# Mutations in a minibinder designed against UPF0125 protein BWZ07_01872

The target was UPF0125 protein BWZ07_01872 from Pseudomonadota.

Target sequence: MSDSRNLQVEVVYALPDRVWRVPLVLASGSTVGDAVAASGLLDRLEDLANKPLDCGVFSQACSLNRVLQDGDRVEIYRPLLCDPKEVRRERAKR

Starting binder sequence: SEAFKELVSLIKEFIEKLKKIAPKFKDYLNEAEGILEESKKVDSFEAHKKLFARIQNLVYLIKGEAGKKIAKKADKLFLSFEDKFIDVIPAN

Structure prediction before any mutation:
């Protein structure tokens, strides 16, 4: 009976000026990758389109295959900007 | 390895200052402590870059939930940390 219980999770994508938070109800056994896909963020956000994803749960990096638990906060991490030229360019857009 | 010790030290100093600015965000601060502990175990610049992205995410979450005063302080603290952190990372 409880084996088919739905999970309540959220997917977050945090930018300097805003945080996207998408609450989801998913079937037990769903993965991090399932949550990311169901969030619709990949379709809505140009920053994420056609790029490799770095994800985690409660700030712990994980694979997309990680099985979700009820209450999980799935995070999509911003692409790293460690090149000084790229950091300067990003700051100039602000 | 000298560079890695410096990166760990920068992360530690950042988290200590963040705790002073945003002490009520205990769950996020506990997650940040986990990142610090992991930083002591990694042995590549690529691994440190991934730790930085996770720290950045926590800061932005705190900023989104905090009042204006705390958010401004967290932002200023993070920008200073970012500058120091990328100075240690080798240029490509």
């Amino acid at each position: 009976m409880s084996d088919s219980r739905n999970l309540q999770v959220e997917v977050v994508y945090a930018l300097p000026d805003r945080v996207w938070r998408v609450p989801l109800v998913l079937a037990s056994g769903s993965t991090v990758g399932d949550a990311v896909a169901a969030s619709g963020l990949l379709d809505r956000l140009e920053d994420l389109a056609n790029k490799p994803l770095d994800c985690g749960v409660f700030s712990q990096a994980c694979s997309l295959n990680r099985v979700l638990q009820d209450g999980d906060r799935v995070e999509i991490y911003r692409p790293l900007l460690c090149d000084p030229k790229e950091v300067r360019r990003e700051r100039a857009k602000r | 390895s000298e560079a890695f010790k410096e990166l760990v030290s920068l992360i530690k100093e950042f988290i200590e200052k963040l705790k002073k600015i945003a002490p009520k965000f205990k769950d996020y601060l506990n997650e940040a402590e986990g990142i610090l502990e992991e930083s002591k175990k990694v042995d590549s610049f690529e691994a440190h870059k991934k730790l930085f992205a996770r720290i950045q995410n926590l800061v932005y979450l705190i900023k989104g939930e905090a009042g204006k005063k705390i958010a401004k302080k967290a932002d200023k603290l993070f920008l200073s940390f970012e500058d120091k952190f990328i100075d240690v990372i080798p240029a490509n």

All structures and binding changes reported here were computed, not observed experimentally.

## Binder helices 1, 3 and 4

As a result of p.Ser9Asn, predicted affinity held about level. Neither serine nor asparagine at this helix 1 position made a steady contact with the target, which probably explains the indifference. The parent sequence was retained.

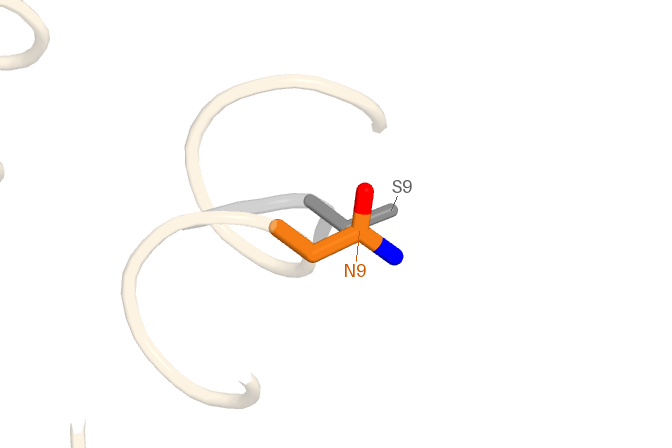
The p.Ser9Asn site, with no target residue near enough to draw; close-ups show the old side chain in gray, the new one in orange and target residues in blue. The close-ups each come from a single predicted structure, whose polar contacts are dashed; the text counts only contacts that most of the models share.

With p.Tyr60Glu, in helix 3, computed affinity was neither clearly raised nor lowered relative to the parent sequence. Glutamate packed against target Ala14, Leu15 and Pro16 just as tyrosine had, suggesting that an aromatic ring was not essential there. The mutation was not kept.

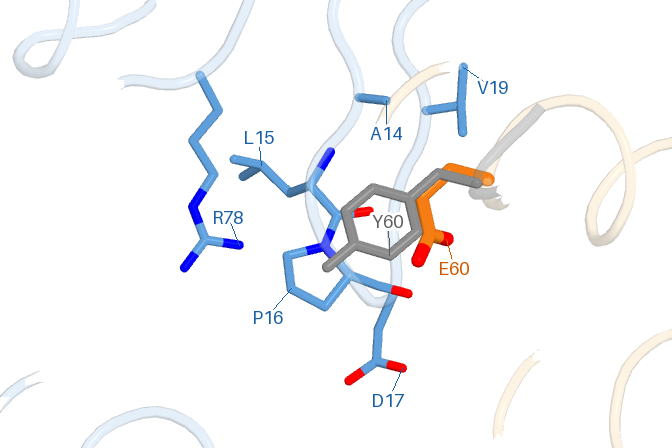
The p.Tyr60Glu site with target Ala14, Leu15 and Pro16.

The p.Pro90Asn variant was predicted to bind more strongly than the parent sequence. Proline, at the end of helix 4, had no lasting target contact, whereas asparagine, whose amide can both donate and accept hydrogen bonds, bonded to the backbone of target Cys82. Binder Phe85 and Ile86 also came to rest on target Leu80, and binder Asn57 on target Glu75. The new bond plausibly anchored helix 4 along this target loop. This variant became the parent sequence.

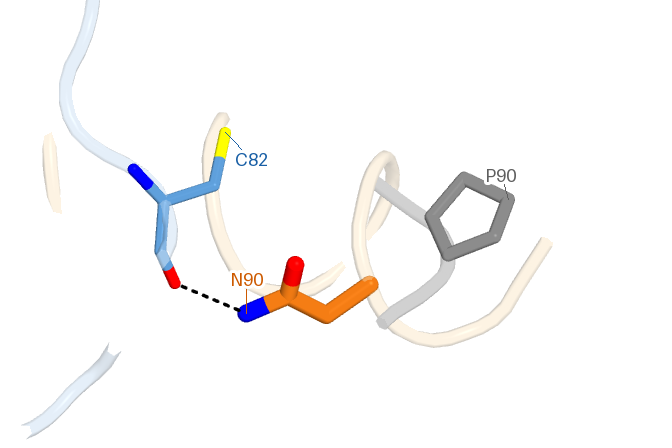
The p.Pro90Asn site with target Cys82.

## Helix 3 and the target's strands and loops

When p.Asn57Gln was introduced, the modelled complex was weaker. Like asparagine, glutamine packed on target Glu75 and Tyr77, and the longer side chain added hydrogen bonds to the backbone of target Val12, Ala14 and Ile76. Binder Leu61, however, lost contact with target Val19. The added bonds may not have repaid the cost of accommodating glutamine, and Asn57 was retained.

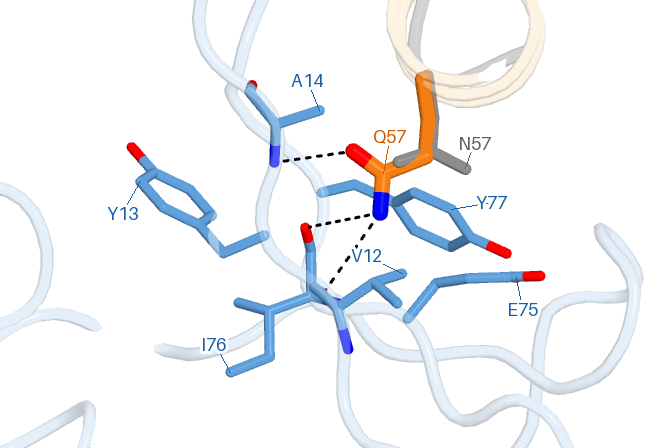
The p.Asn57Gln site with target Val12, Ala14, Glu75, Ile76 and Tyr77.

Predicted affinity following p.Lys63Met, with the parent sequence as reference, increased. Lysine had hydrogen-bonded to the backbone of target Pro16, but its positive charge lay close to target Arg94. Neutral methionine packed against Pro16 instead. Relief of repulsion and a nonpolar contact with the proline ring probably outweighed the loss of that bond and of a salt bridge from binder Lys50 to target Asp54. The mutation joined p.Pro90Asn in the parent sequence.

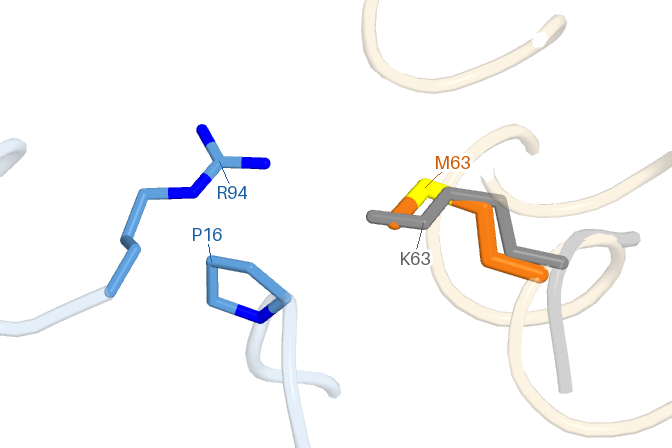
The p.Lys63Met site with target Pro16 and Arg94.

Due to p.Arg54Tyr, the computed interaction was severely undermined. Arginine had hydrogen-bonded to the backbone of target Ser59 while lying against target Ala61 and Tyr77. Tyrosine touched all of these residues but bonded to the Ala61 backbone instead. Contact with Ser59 was also lost by binder Leu58 and gained by binder Ile35. A rigid, neutral ring apparently could not replace the flexible, charged arginine at this loop, and the variant was discarded.

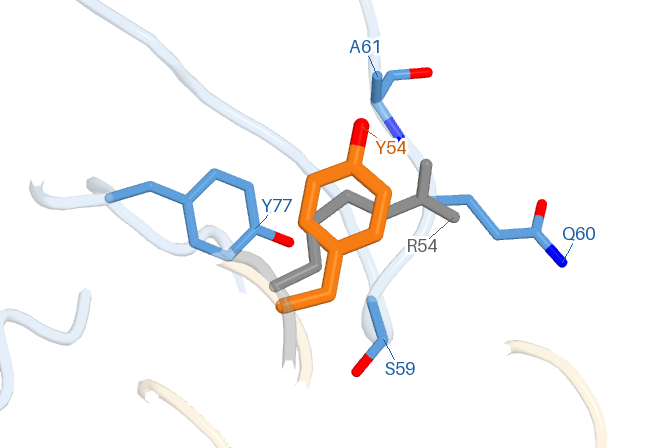
The p.Arg54Tyr site with target Ser59, Ala61 and Tyr77.

After p.Asn57His, predicted affinity was essentially unchanged. Histidine preserved asparagine's packing on target Glu75 and Tyr77, and also reached target Val12 and Ala14, hydrogen-bonding to their backbone. As with glutamine, extra backbone bonds brought no advantage, perhaps because they merely replaced bonds to water. The parent sequence kept Asn57.

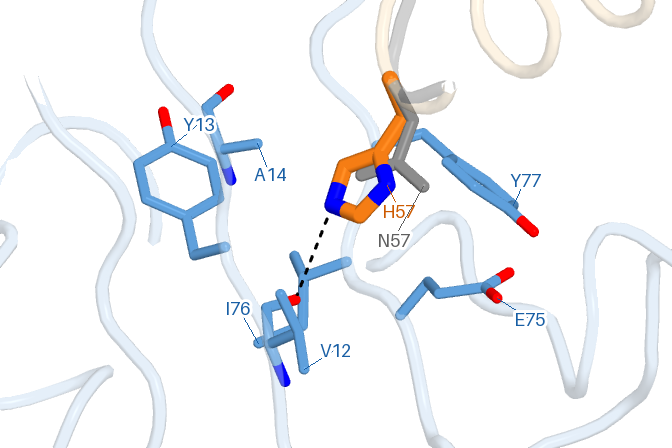
The p.Asn57His site with target Val12, Ala14, Glu75 and Tyr77.

For p.Leu61Ala, modelled affinity was lowered relative to the parent sequence. Leucine had packed against target Val19 and Arg73, whereas alanine only grazed target Ala14, Val19 and Arg21. A methyl group was probably too small to cover this patch of the target's strands. The mutation was dropped.

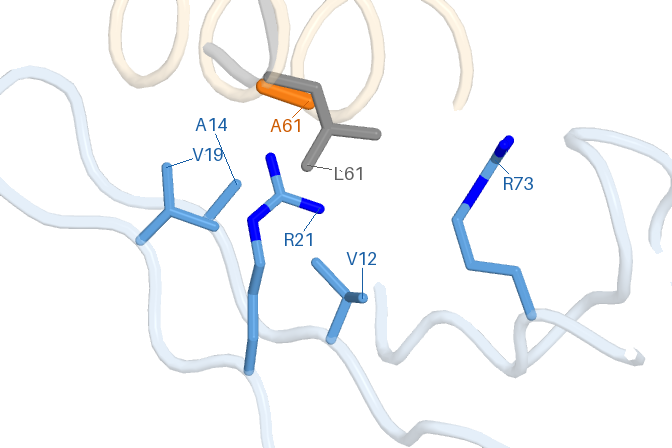
The p.Leu61Ala site with target Ala14, Val19, Arg21 and Arg73.

The p.Leu58Ile variant was predicted to bind about as strongly as the parent sequence. Both isomers rested on target Ser59, so the position of the branch seemed to matter little at this size. Leu58 was retained.

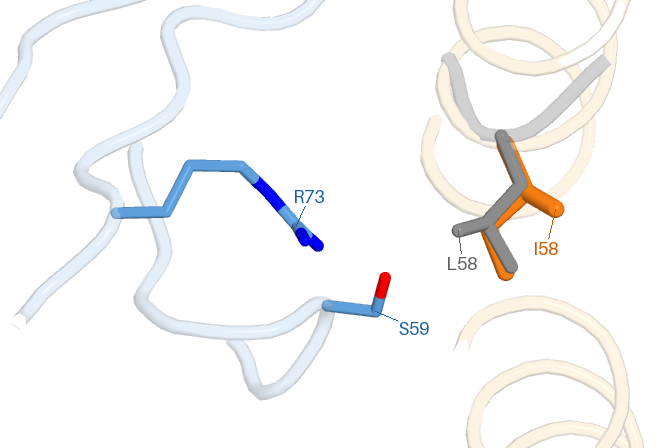
The p.Leu58Ile site with target Ser59 and Arg73.

When p.Leu58Phe was introduced, the computed complex was far weaker. Unlike leucine, phenylalanine held no steady contact with Ser59 or any other target residue. In helix 2, binder Tyr28 parted from target Arg73, and binder Glu31 lost both its salt bridge to Arg73 and its packing on target Phe58. New helix 3 contacts with target Glu75, Tyr77 and Arg78 did not compensate. The bulky ring may have shifted the binder and pulled helix 2 away. The variant was set aside.

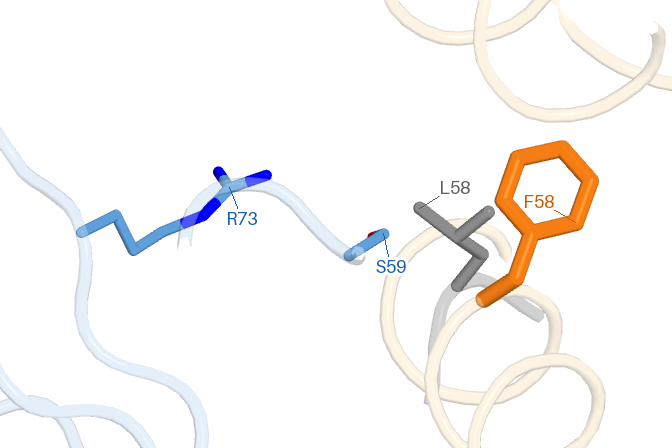
The p.Leu58Phe site with target Ser59 and Arg73.

## Helix 4 and target Arg91

Following p.Asp83Glu, predicted affinity fell below that of the parent sequence. Aspartate had formed a salt bridge with Arg91 in the target's C-terminal helix. Glutamate carried the same charge but only packed against the arginine, and binder Ile86 lost contact with target Cys82. The extra methylene probably misplaced the carboxylate, and the mutation was not adopted.

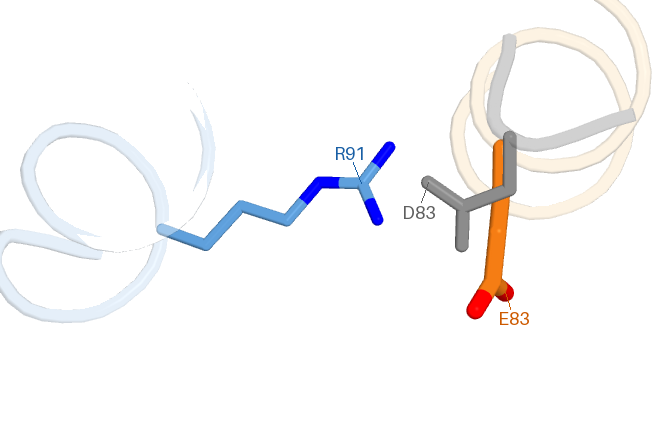
The p.Asp83Glu site with target Arg91.

Due to p.Asp83Val, the modelled interaction was undermined. Uncharged valine could not form aspartate's salt bridge and scarcely reached target Arg91; binder Leu61 also left target Val19. Together with the glutamate variant, this suggested that the site required both a negative charge and the appropriate reach. Asp83 remained.

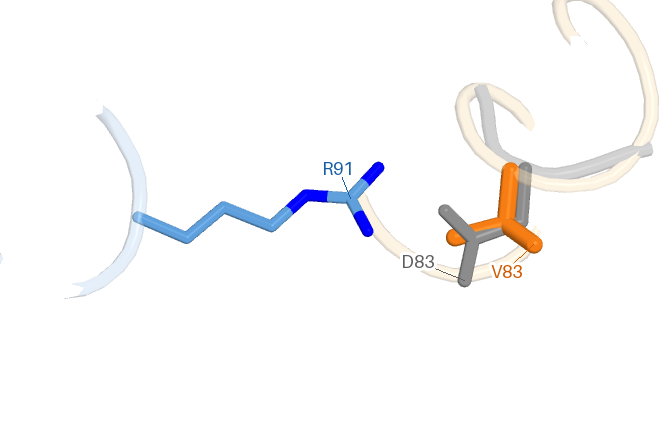
The p.Asp83Val site with target Arg91.

## Hydrophobic and polar contacts of helices 3 and 2

As a result of p.Tyr60Met, predicted affinity decreased. Methionine kept tyrosine's contacts with target Ala14, Leu15 and Pro16, although binder Leu61 separated from target Val19 and binder Met63 from Pro16. Because glutamate had been tolerated in an earlier parent sequence, loss of the ring alone was an unlikely cause, and the contacts at position 60 did not explain the result. Tyr60 was kept.

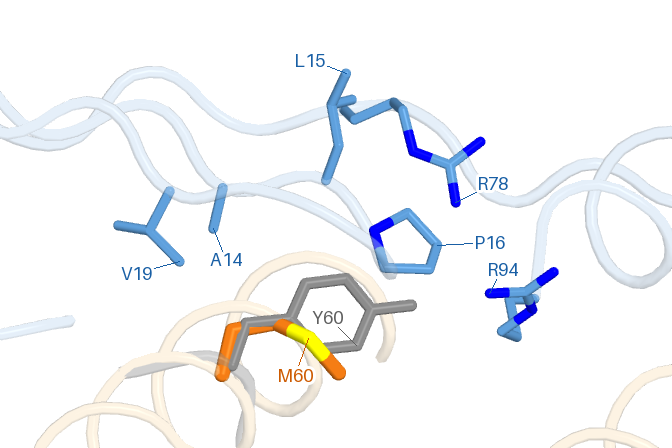
The p.Tyr60Met site with target Ala14, Leu15 and Pro16.

With p.Phe52Leu, in helix 3, computed affinity was lowered. Leucine still touched target Leu80, as phenylalanine had, but binder Phe85 lost Leu80 and binder Ile89 lost target Cys82. Binder Tyr28 gained a hydrogen bond to target Arg21, and binder Lys49 a contact with Cys82, without making up the deficit. The larger ring may have supported the hydrophobic cluster holding helix 4 against this loop, and it stayed in the parent sequence.

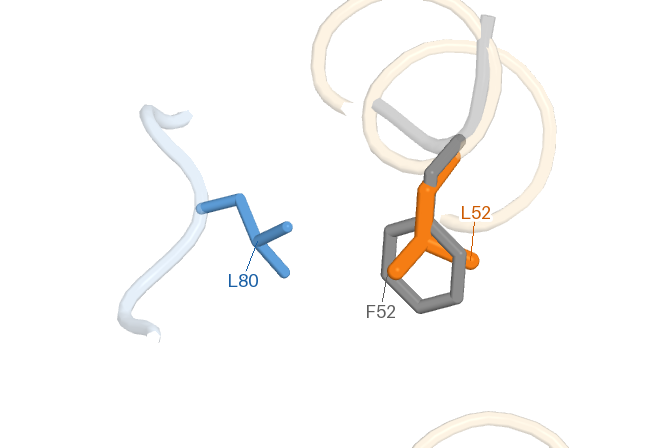
The p.Phe52Leu site with target Leu80.

The p.Leu61Ile variant was expected to bind about as well as the parent sequence. Isoleucine traded leucine's contacts with target Val19 and Arg73 for packing on target Val12, and binder Met63 moved off target Pro16. Set beside the alanine variant, this suggested that hydrophobic bulk mattered more than the exact partner. The mutation was not carried forward.

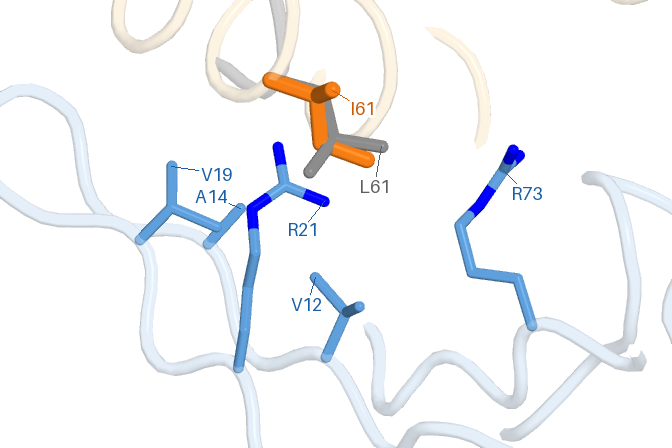
The p.Leu61Ile site with target Val12, Val19 and Arg73.

When p.Glu31Gln was introduced into helix 2, the predicted strength of the complex was little different. Glutamine preserved the packing on target Phe58 and Ser59 and the hydrogen bond to Ser59. The salt bridge to target Arg73 became a hydrogen bond, but the like-charge pairing with target Glu75 disappeared, and these effects may have cancelled. The parent sequence was unchanged.

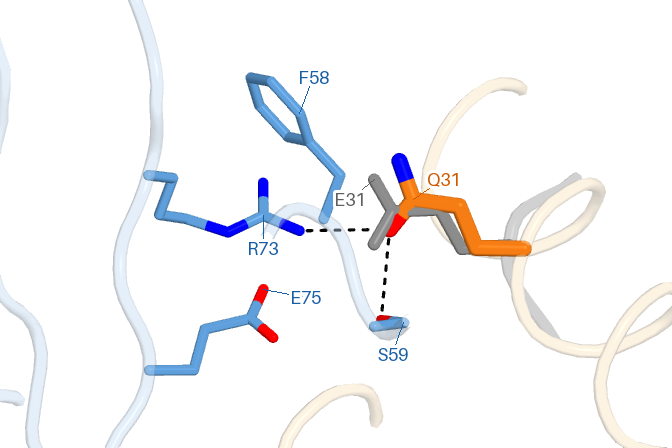
The p.Glu31Gln site with target Phe58, Ser59, Arg73 and Glu75.

## Requirements of the target surface

The best design was p.Lys63Met+p.Pro90Asn. It had a confidently modelled interface and was predicted to bind far better than the starting binder.

Final binder sequence: SEAFKELVSLIKEFIEKLKKIAPKFKDYLNEAEGILEESKKVDSFEAHKKLFARIQNLVYLIMGEAGKKIAKKADKLFLSFEDKFIDVINAN

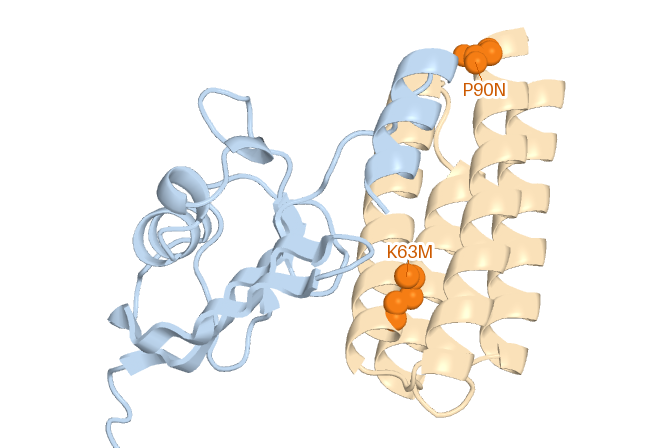
The final complex, with the target in pale blue, the binder in pale orange and the side chains introduced by p.Lys63Met+p.Pro90Asn as orange spheres.

Along binder helix 3, the predictions favored Arg54 at the target's Ser59 loop, leucine or isoleucine at positions 58 and 61, Phe52 against target Leu80, and a neutral, nonpolar side chain such as Met63 between target Pro16 and Arg94. Position 57 accepted asparagine or histidine, and position 60 tyrosine or glutamate.

In helix 4, they favored a short acidic side chain, Asp83, facing target Arg91, and a hydrogen-bonding Asn90 at the backbone of target Cys82. In helix 2, either glutamate or glutamine at position 31 served to link target Ser59 and Arg73.

The predictions argued against aromatic rings at binder positions 54 and 58 above all. They also disfavored smaller side chains at 52 and 61, glutamine at 57, methionine at 60, a longer or uncharged residue at 83, and a positive charge at 63. Additional hydrogen bonds did not by themselves improve predicted binding, and most unfavorable mutations also disturbed contacts made by other binder residues.